# Substitutions in an antibody Fv against a DUF1508 domain-containing protein

The surface covered by the starting antibody combined strands bearing tyrosines with loops rich in small polar and acidic residues. It belonged to the target, a DUF1508 domain-containing protein from Pseudomonadota.

Target sequence: MKEGTYLYDGEIECDIRIVRSQIRWGTGDDGDEPRVRCDVEKDTFYVQYGSTSERGIFNAESDGFESLEEALTQVARTTIGPTICWA

Starting Fv: VH: EVQLVESGGGLVQPGGSLRLSCAASGFTSSNGPMHWVRQAPGKGLEWVAGIDVLLGLTYYADSVKGRFTISADTSKNTAYLQMNSLRAEDTAVYYCARAPLTDPYLLAYWGQGTLVTVSS VL: DIQMTQSPSSLSASVGDRVTITCRASQDISSYLAWYQQKPGKAPKLLISWASRLQSGVPSRFSGSGSGTDFTLTISSLQPEDFATYYCQQTYSYPITFGQGTKVEIK

In silico complex, binder last:
């Protein structure tokens, strides 16, 4: 989705990316009561942070955001935000 | 020369609350991730919570989610664990541990531990 | 979550014995594996990081090996001060998880 790098504590170059994922509600149909649950395919965006030890490995993740813009805004507010360089 | 000192443990009734503190000193950076690990009497190690202030992330073991809150005051080089709705199974020695910046999940430095007893 | 399984849970050994403790991860964790030593009444002490990197001040009789899912801690010649409980821990991701521990006792 969106990829880049950041500096961990201003020193260690790490990967960063924002990925889109869909959250699916399970569907249930209970007996004679017709209760149709649509799968709620809701775009959820996660910020994934690269390992400080090994490039190409992502081993930390934010909570989900409802939009790319929200994810970008929130990650920019973190201490590493000013060091992010998006591809 | 590096030191982590826990405080705030004690005896508390079920349903009660305690706040643990972990004061760090002698570290060249105040930004290394901080963790809490507990050990019930005669049992193994259980990680409880972690905070990475650089990424703005907090993490919790499933057993404590919604009841415990980890926080940090980097100006005081201190991490905290707020423990609410305590249960008998929370009885343990609570250690704070600090990771080096190069390995945020490595528990390189440990405090002496503080005992939390949850009992009627 | 990454489950860490240590074997054995306990062992009895004599001074001078070679001791081997194993740790298995439920998924590939590359070399993100640490070993700790804990004596009664004390905090754990880091022995090894990155599966095989010996920490400063740790005697060379300790060594670690493995990658992926299977890891080993070896004490080449057990000394009296090595009777303790040993834990592995994955350093790969949250939640942080430990093996259940291996108690090394004097025979």
């Amino acid at each position: 989705m969106k990829e880049g790098t950041y500096l961990y504590d201003g020193e260690i170059e790490c990967d960063i990316r924002i990925v889109r994922s869909q959250i699916r509600w399970g569907t249930g149909d209970d007996g004679d009561e017709p209760r149709v649950r649509c799968d709620v395919e809701k775009d959820t965006f996660y910020v994934q942070y690269g390992s400080t030890s090994e490039r190409g490995i992502f081993n930390a993740e934010s909570d989900g955001f409802e939009s790319l813009e929200e994810a970008l805004t929130q990650v920019a507010r973190t201490t590493i935000g000013p060091t992010i360089c998006w591809a | 020369e590096v030191q982590l000192v826990e405080s705030g443990g004690g005896l508390v009734q079920p349903g009660g609350s305690l706040r643990l503190s972990c004061a760090a000193s002698g570290f060249t950076s105040s930004n290394g991730p901080m963790h809490w690990v507990r050990q019930a009497p005669g049992k193994g190690l259980e990680w409880v919570a972690g905070i990475d202030v650089l990424l703005g992330l907090t993490y919790y073991a499933d057993s404590v989610k919604g009841r415990f809150t980890i926080s940090a005051d980097t100006s005081k080089n201190t991490a905290y664990l707020q423990m609410n709705s305590l249960r008998a199974e929370d009885t343990a020695v609570y250690y704070c541990a600090r990771a080096p910046l190069t390995d945020p999940y490595l528990l390189a430095y440990w405090g002496q531990g503080t005992l939390v007893t949850v009992s009627s | 979550d990454i489950q860490m399984t240590q074997s054995p849970s306990s062992l009895s050994a004599s001074v001078g014995d070679r001791v081997t403790i194993t740790c298995r991860a439920s998924q590939d964790i590359s070399s993100y594996l640490a070993w700790y030593q804990q004596k009664p009444g004390k905090a754990p002490k880091l022995l090894i990081s990155w599966a095989s990197r010996l920490q400063s001040g740790v005697p060379s009789r300790f060594s670690g090996s493995g990658s992926g899912t299977d890891f080993t801690l070896t004490i080449s010649s057990l000394q009296p001060e090595d009777f303790a409980t040993y834990y592995c821990q994955q350093t790969y991701s949250y939640p942080i998880t430990f093996g259940q521990g291996t108690k090394v006792e004097i025979k």

All structures and outcomes here were computed, and none was measured. Residues were numbered sequentially along each chain, not by an antibody numbering scheme.

In the starting model, heavy-chain CDR-H2 lay against target Y6, Y8, Y49 and I80, while CDR-H1 reached target D9. CDR-H3 extended from target Y8 to T52, S53 and N59, and the light chain met the target between S51 and N59. Each trial was made from, and compared with, the best design so far, called the current lead.

Trial 1. Heavy-chain Y105→V was predicted to impair binding severely. This CDR-H3 tyrosine had rested against target N59 and hydrogen-bonded to its backbone, whereas the variant could not be placed reliably on the target. Valine has neither the reach of the ring nor its hydroxyl, and either loss may have been responsible.

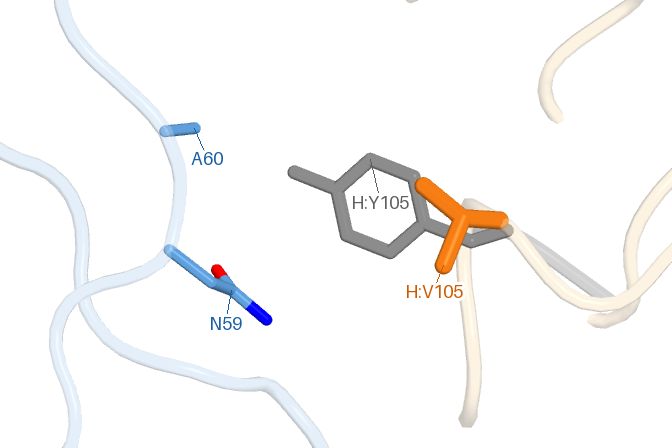
Heavy-chain Y105→V, with the old side chain in gray, the new one in orange, and target N59 and A60 in blue. Here and below, any dashes link polar atoms that lie close in one sampled model; the text counts only contacts that most of the models share.

Trial 2. Heavy-chain L54→E + L55→I + Y59→H + P104→N underperformed by a wide margin in silico. The leucines had covered the target patch around Y8, heavy-chain Y59 had bonded to the backbone of target E61, and the proline had touched target T52. No dependable complex emerged. A glutamate beside target D9 could have been repelled, but its effect was not isolated.

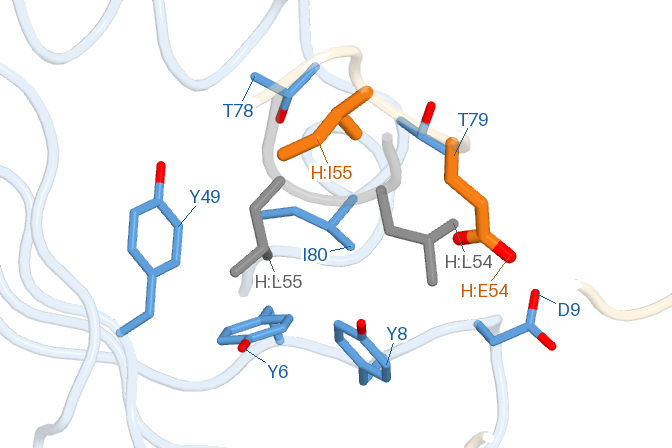
Heavy-chain L55→I + L54→E, overlaid on the earlier design's pose, with target Y6, Y8, D9, Y49, T79 and I80.

Trial 3. With heavy-chain D52→V, the design was expected to be a much weaker binder. The CDR-H2 aspartate had both contacted and hydrogen-bonded to target Y8, and without it the binding geometry became uncertain. Valine is similar in size but has no side-chain acceptor, which suggested that the target tyrosine needed a polar partner here.

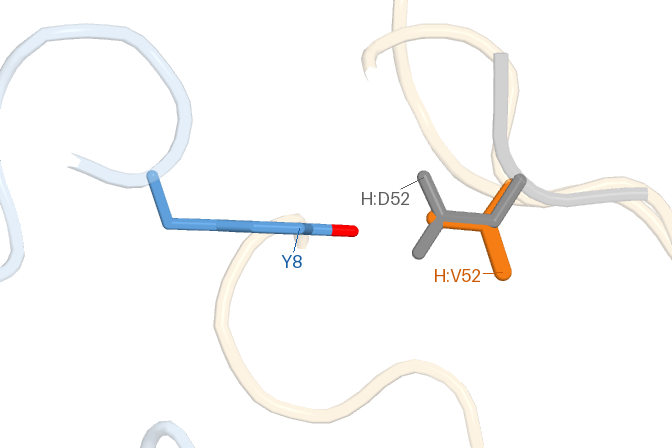
Heavy-chain D52→V beside target Y8, overlaid on the earlier design's pose.

Trial 4. Light-chain S93→R was predicted to improve binding and was carried forward. The CDR-L3 serine had only grazed target N59, whereas the arginine lay against it. No salt bridge appeared, so the benefit probably came from the reach of the longer side chain.

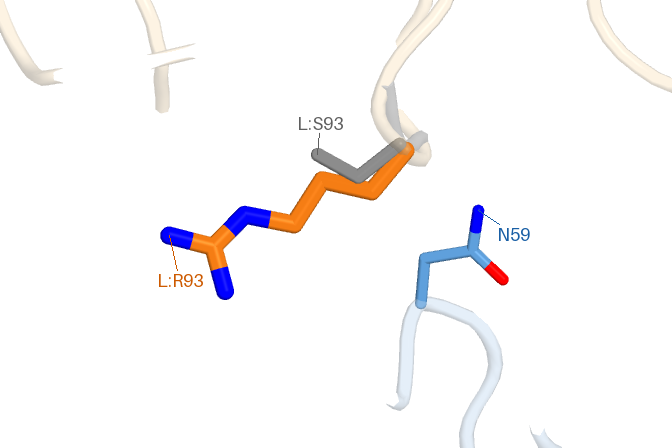
Light-chain S93→R beside target N59.

Trial 5. Light-chain W50→Y greatly underperformed the current lead in silico. The CDR-L2 tryptophan had covered target S53 and E54, but tyrosine kept no consistent contact. Light-chain Y32 also lost its hydrogen bond to target S51 and its packing against E54, and heavy-chain P104 left target T52. A new backbone bond from heavy-chain L101 to target T52 apparently did not offset this loosening along the loop.

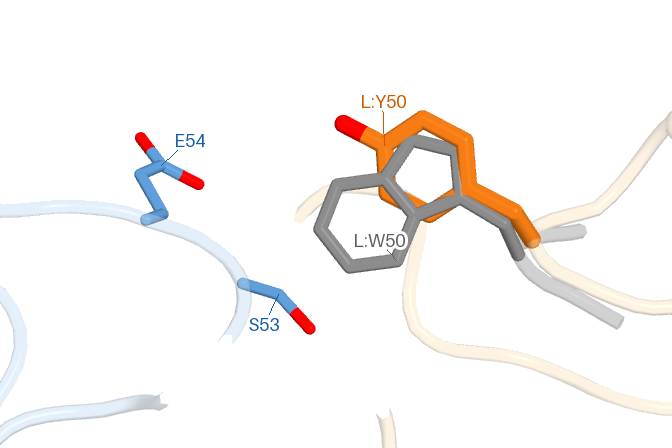
Light-chain W50→Y with target S53 and E54.

Trial 6. Heavy-chain D52→Y + L55→I + Y59→L + light-chain Y32→W gave a design expected to be a far weaker binder. It had no reliable placement. The set removed the aspartate that partnered target Y8 and the tyrosine hydroxyl that bonded to target S51 and E54, adding bulk at both sites. Either change was a plausible cause, although the other CDR-H2 substitutions could have contributed.

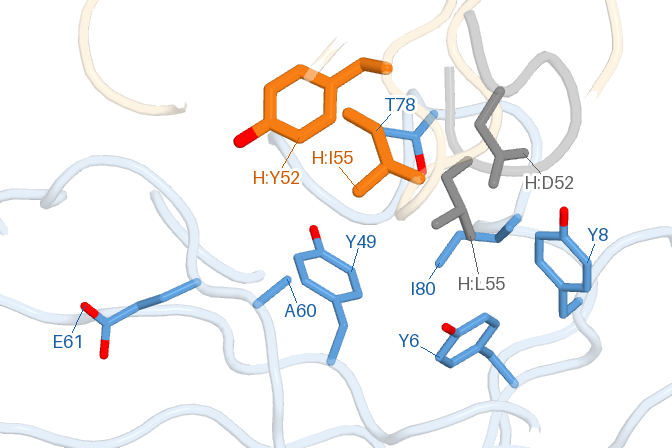
Heavy-chain L55→I + D52→Y among target Y6, Y8, Y49, E61 and I80.

Trial 7. Heavy-chain L54→F + L55→V + Y59→R + Y105→F was predicted to impair binding sharply. The model yielded no trustworthy contacts. Valine may have been too short to fill the leucine's place among target Y6, Y8, Y49 and I80, and phenylalanine at heavy-chain position 105 lacked a hydroxyl for the backbone of target N59. The individual effects could not be separated.

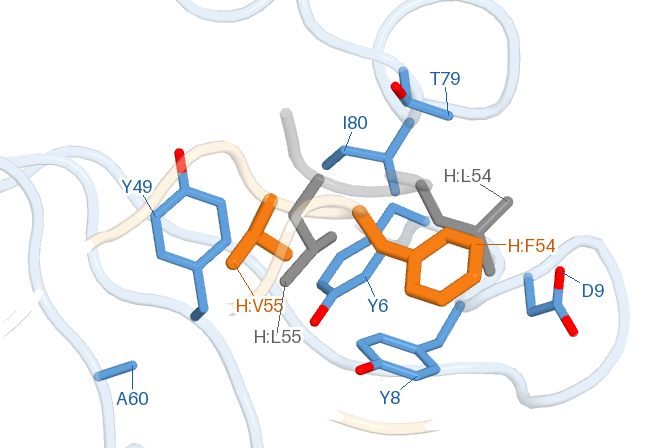
Heavy-chain L55→V + L54→F with target Y6, Y8, D9, Y49, T79 and I80.

Trial 8. Heavy-chain L54→W, made alone, underperformed heavily in silico. Tryptophan still lay against target Y8, D9 and T79, as leucine had. The losses appeared across the interface, where light-chain Y32 no longer packed against target S53 and E54, and light-chain W50 lost target E54. The larger ring may have shifted the Fv enough to unseat the light chain.

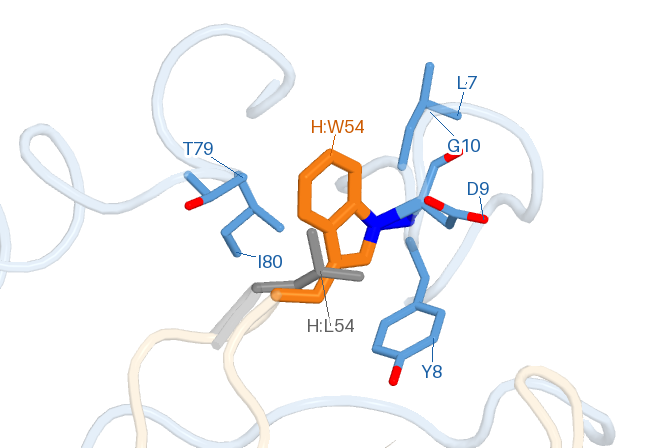
Heavy-chain L54→W near target Y8, D9 and T79.

Trial 9. The light-chain Y32→D variant was expected to be a much weaker binder. The CDR-L1 tyrosine had hydrogen-bonded to target S51 and E54 while its ring lay along S53 and E54. With aspartate, no convincing bound arrangement was found. The short carboxylate probably could not reproduce those contacts and may have been repelled by target E54.

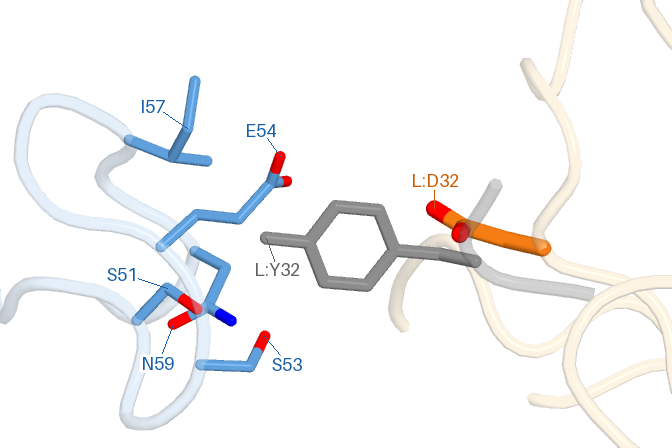
Light-chain Y32→D with target S51, S53, E54, I57 and N59.

Trial 10. Heavy-chain P104→K outperformed the current lead in silico and was retained. Proline had contacted only target T52, while lysine reached target Y8 as well. Elsewhere, heavy-chain S29 gained a hydrogen bond to target D9, heavy-chain L57 met target E61, and the heavy-chain L101 backbone bonded to target T52. Either the longer side chain or the release of proline's constraint on CDR-H3 could have helped.

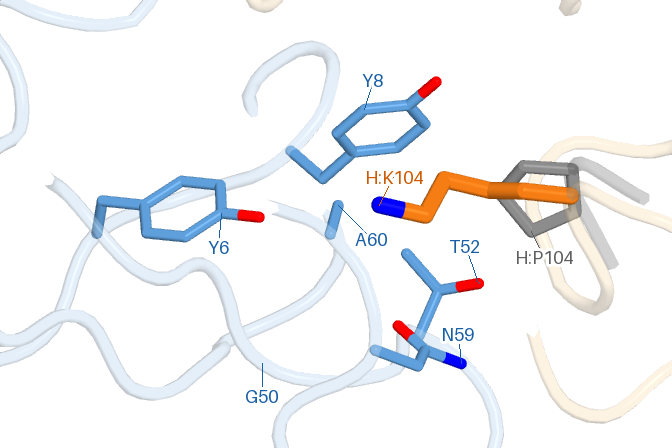
Heavy-chain P104→K among target Y6, Y8, T52 and N59.

Trial 11. Heavy-chain N31→Y + L54→W + L101→F + light-chain R93→K was predicted to impair binding greatly. The variant's position on the target was unresolved. The original heavy-chain residues had all contacted target D9, and the leucines also Y8, so aromatic replacements may have crowded that site. The arginine had only brushed target F58 and N59 at this stage. Heavy-chain L54→W had been unfavorable alone, but its share here was unknown.

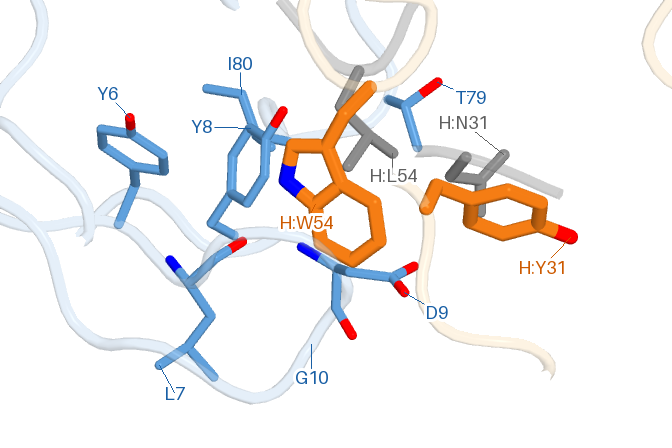
Heavy-chain L54→W + N31→Y, overlaid on the earlier design's pose, near target Y8, D9 and T79.

Trial 12. Heavy-chain S29→L + D52→E + light-chain Y92→H + Y94→L underperformed badly in silico. Glutamate kept the hydrogen bond to target Y8 but not the packing, and heavy-chain positions 29 and 31 lost their bonds to target D9. Histidine gave up the tyrosine's contact with target I57 and its backbone bond to N59, while light-chain position 94 stayed unengaged. Bonds to target S51 and T52 also disappeared, suggesting a widespread loosening that no single substitution could be blamed for.

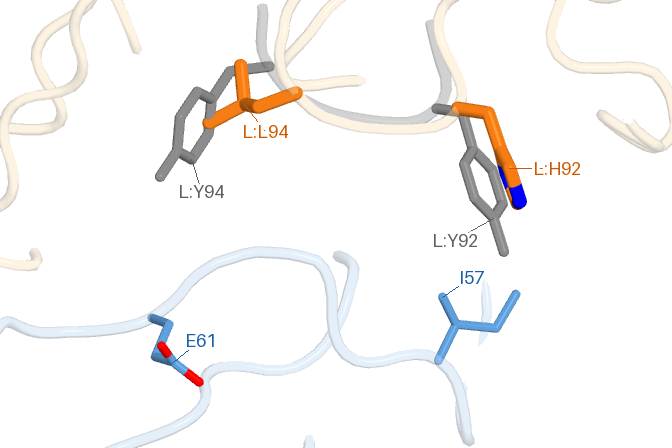
Light-chain Y92→H + Y94→L with target I57 and E61.

Trial 13. Heavy-chain T102→R + D103→N + light-chain S30→R + Y94→S produced a design expected to be a stronger binder, and it became the current lead. Where serine had scarcely reached target E54, light-chain R30 formed a salt bridge with it and lay against target I57. Heavy-chain R102 added contact with target I12 and kept the backbone bond to S53, though not that to T52. The other substitutions changed no contacts of their own. The arginines were thus plausible contributors, but neither was tested alone.

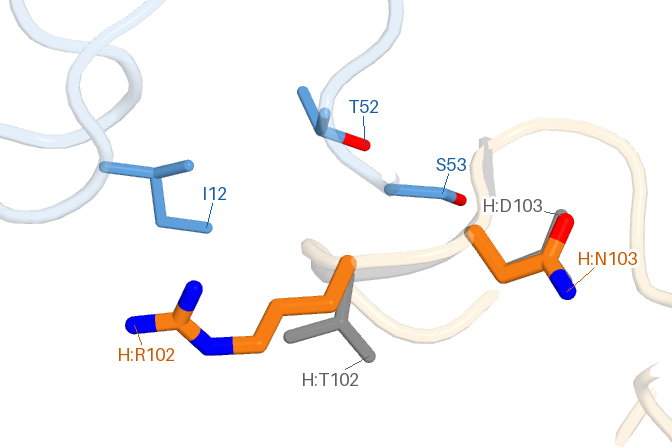
Heavy-chain T102→R + D103→N with target I12, T52 and S53.

Trial 14. Heavy-chain K104→S left predicted binding essentially unchanged and was not adopted. Serine lost the lysine's contact with target Y8 and only skimmed T52, but the neighboring CDR-H3 backbone gained hydrogen bonds to target T52 and S53. Those bonds may have compensated, or the gain in trial 10 may have owed more to removing proline than to adding lysine.

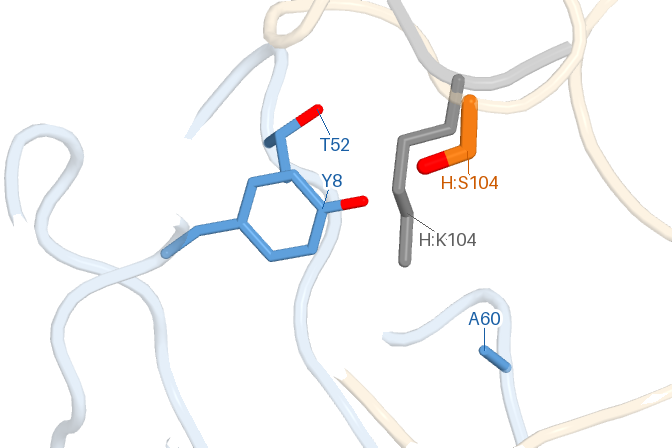
Heavy-chain K104→S near target Y8, T52 and A60.

Trial 15. Light-chain W50→S performed about as well as the current lead in silico, and tryptophan was kept. Serine did not maintain the contacts with target S53 and E54, while the heavy-chain R102 backbone gained bonds to target T52 and S53. The contrast with trial 5 was not fully explained by the contacts. Light-chain R30 may by now have secured target E54, or a small residue may have been easier to accommodate than tyrosine.

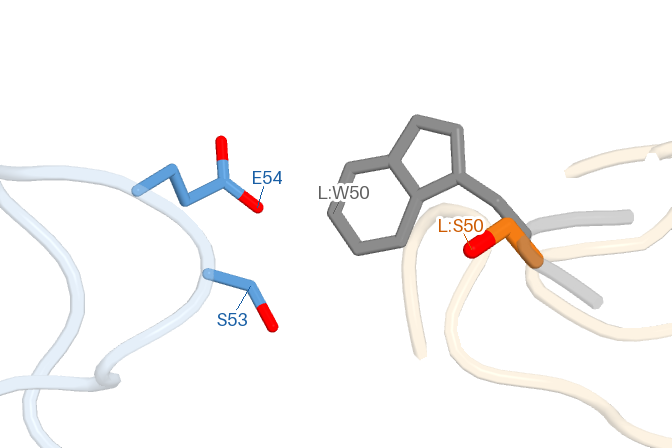
Light-chain W50→S with target S53 and E54.

Trial 16. Heavy-chain D52→Q + L54→R + L101→Y + light-chain R30→M was predicted to impair binding severely. No credible complex was obtained. The heavy-chain substitutions replaced the aspartate and leucines around target Y8 with larger side chains, and methionine could not preserve the salt bridge to target E54. Both regions were probably disturbed, in unknown proportions.

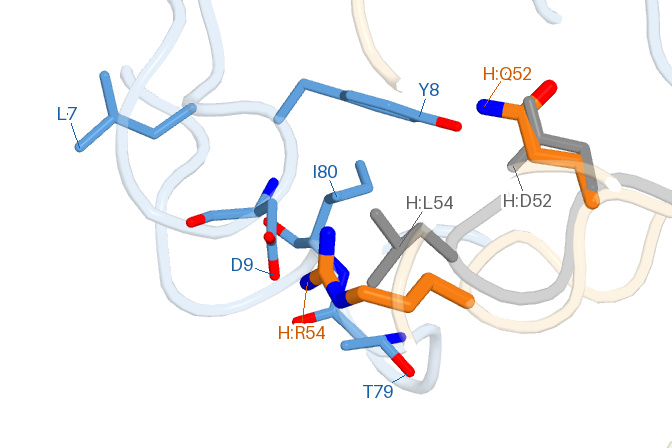
Heavy-chain L54→R + D52→Q, overlaid on the earlier design's pose, with target Y8, D9 and T79.

Trial 17. Heavy-chain N103→Q made no appreciable difference to predicted binding and was not carried forward. Both amides made only glancing contact with target T52 and S53, although the heavy-chain R102 backbone regained its bond to target T52. This side chain appeared to contribute little to the interface.

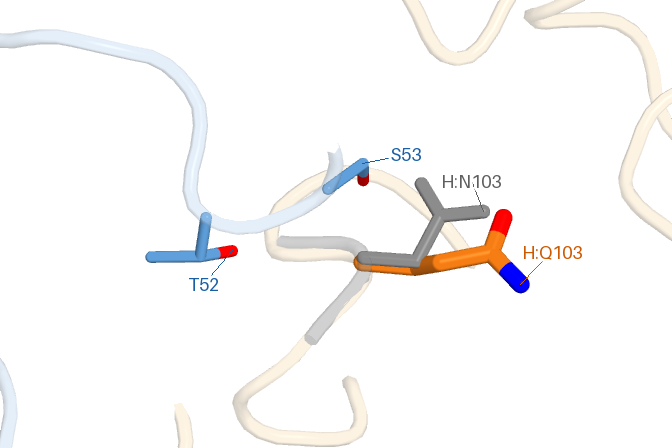
Heavy-chain N103→Q beside target T52 and S53.

The best design overall was that of trial 13, which far outperformed the starting Fv in silico and gave a confidently modelled interface. It carried heavy-chain T102→R + D103→N + P104→K and light-chain S30→R + S93→R + Y94→S.

Final Fv: VH: EVQLVESGGGLVQPGGSLRLSCAASGFTSSNGPMHWVRQAPGKGLEWVAGIDVLLGLTYYADSVKGRFTISADTSKNTAYLQMNSLRAEDTAVYYCARAPLRNKYLLAYWGQGTLVTVSS VL: DIQMTQSPSSLSASVGDRVTITCRASQDIRSYLAWYQQKPGKAPKLLISWASRLQSGVPSRFSGSGSGTDFTLTISSLQPEDFATYYCQQTYRSPITFGQGTKVEIK

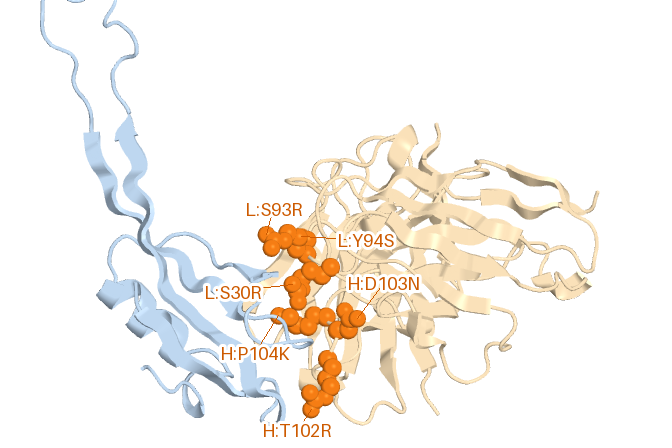
The final complex, with the target in pale blue, the binder in pale orange, and side chains that differ from the start as orange spheres.

Around target Y8 and D9, the predictions favored medium-sized aliphatic residues bordered by short polar ones. Heavy-chain L54, L55 and L101 supplied the packing, heavy-chain D52 bonded to target Y8, and heavy-chain S29 and N31 bonded to target D9. Of these binder positions, only 52 and 54 were tested singly.

Along the target stretch from S51 to N59, the predictions favored tyrosines that both packed and hydrogen-bonded, at light-chain position 32 and heavy-chain position 105, with light-chain Y92 covering target I57. Long basic side chains suited the periphery, where light-chain R30 paired with target E54, light-chain R93 ultimately bonded to the backbone of target F58, and heavy-chain R102 reached target I12. In the final background, heavy-chain position 103 accepted either amide, and heavy-chain position 104 and light-chain position 50 each tolerated serine, although tyrosine at the latter had been costly earlier.

The predictions argued against valine at heavy-chain positions 52 and 105, added bulk around target Y8 and D9, and a carboxylate facing target E54. They favored preserving the close fit around target Y8 while extending contacts at the edges of the interface.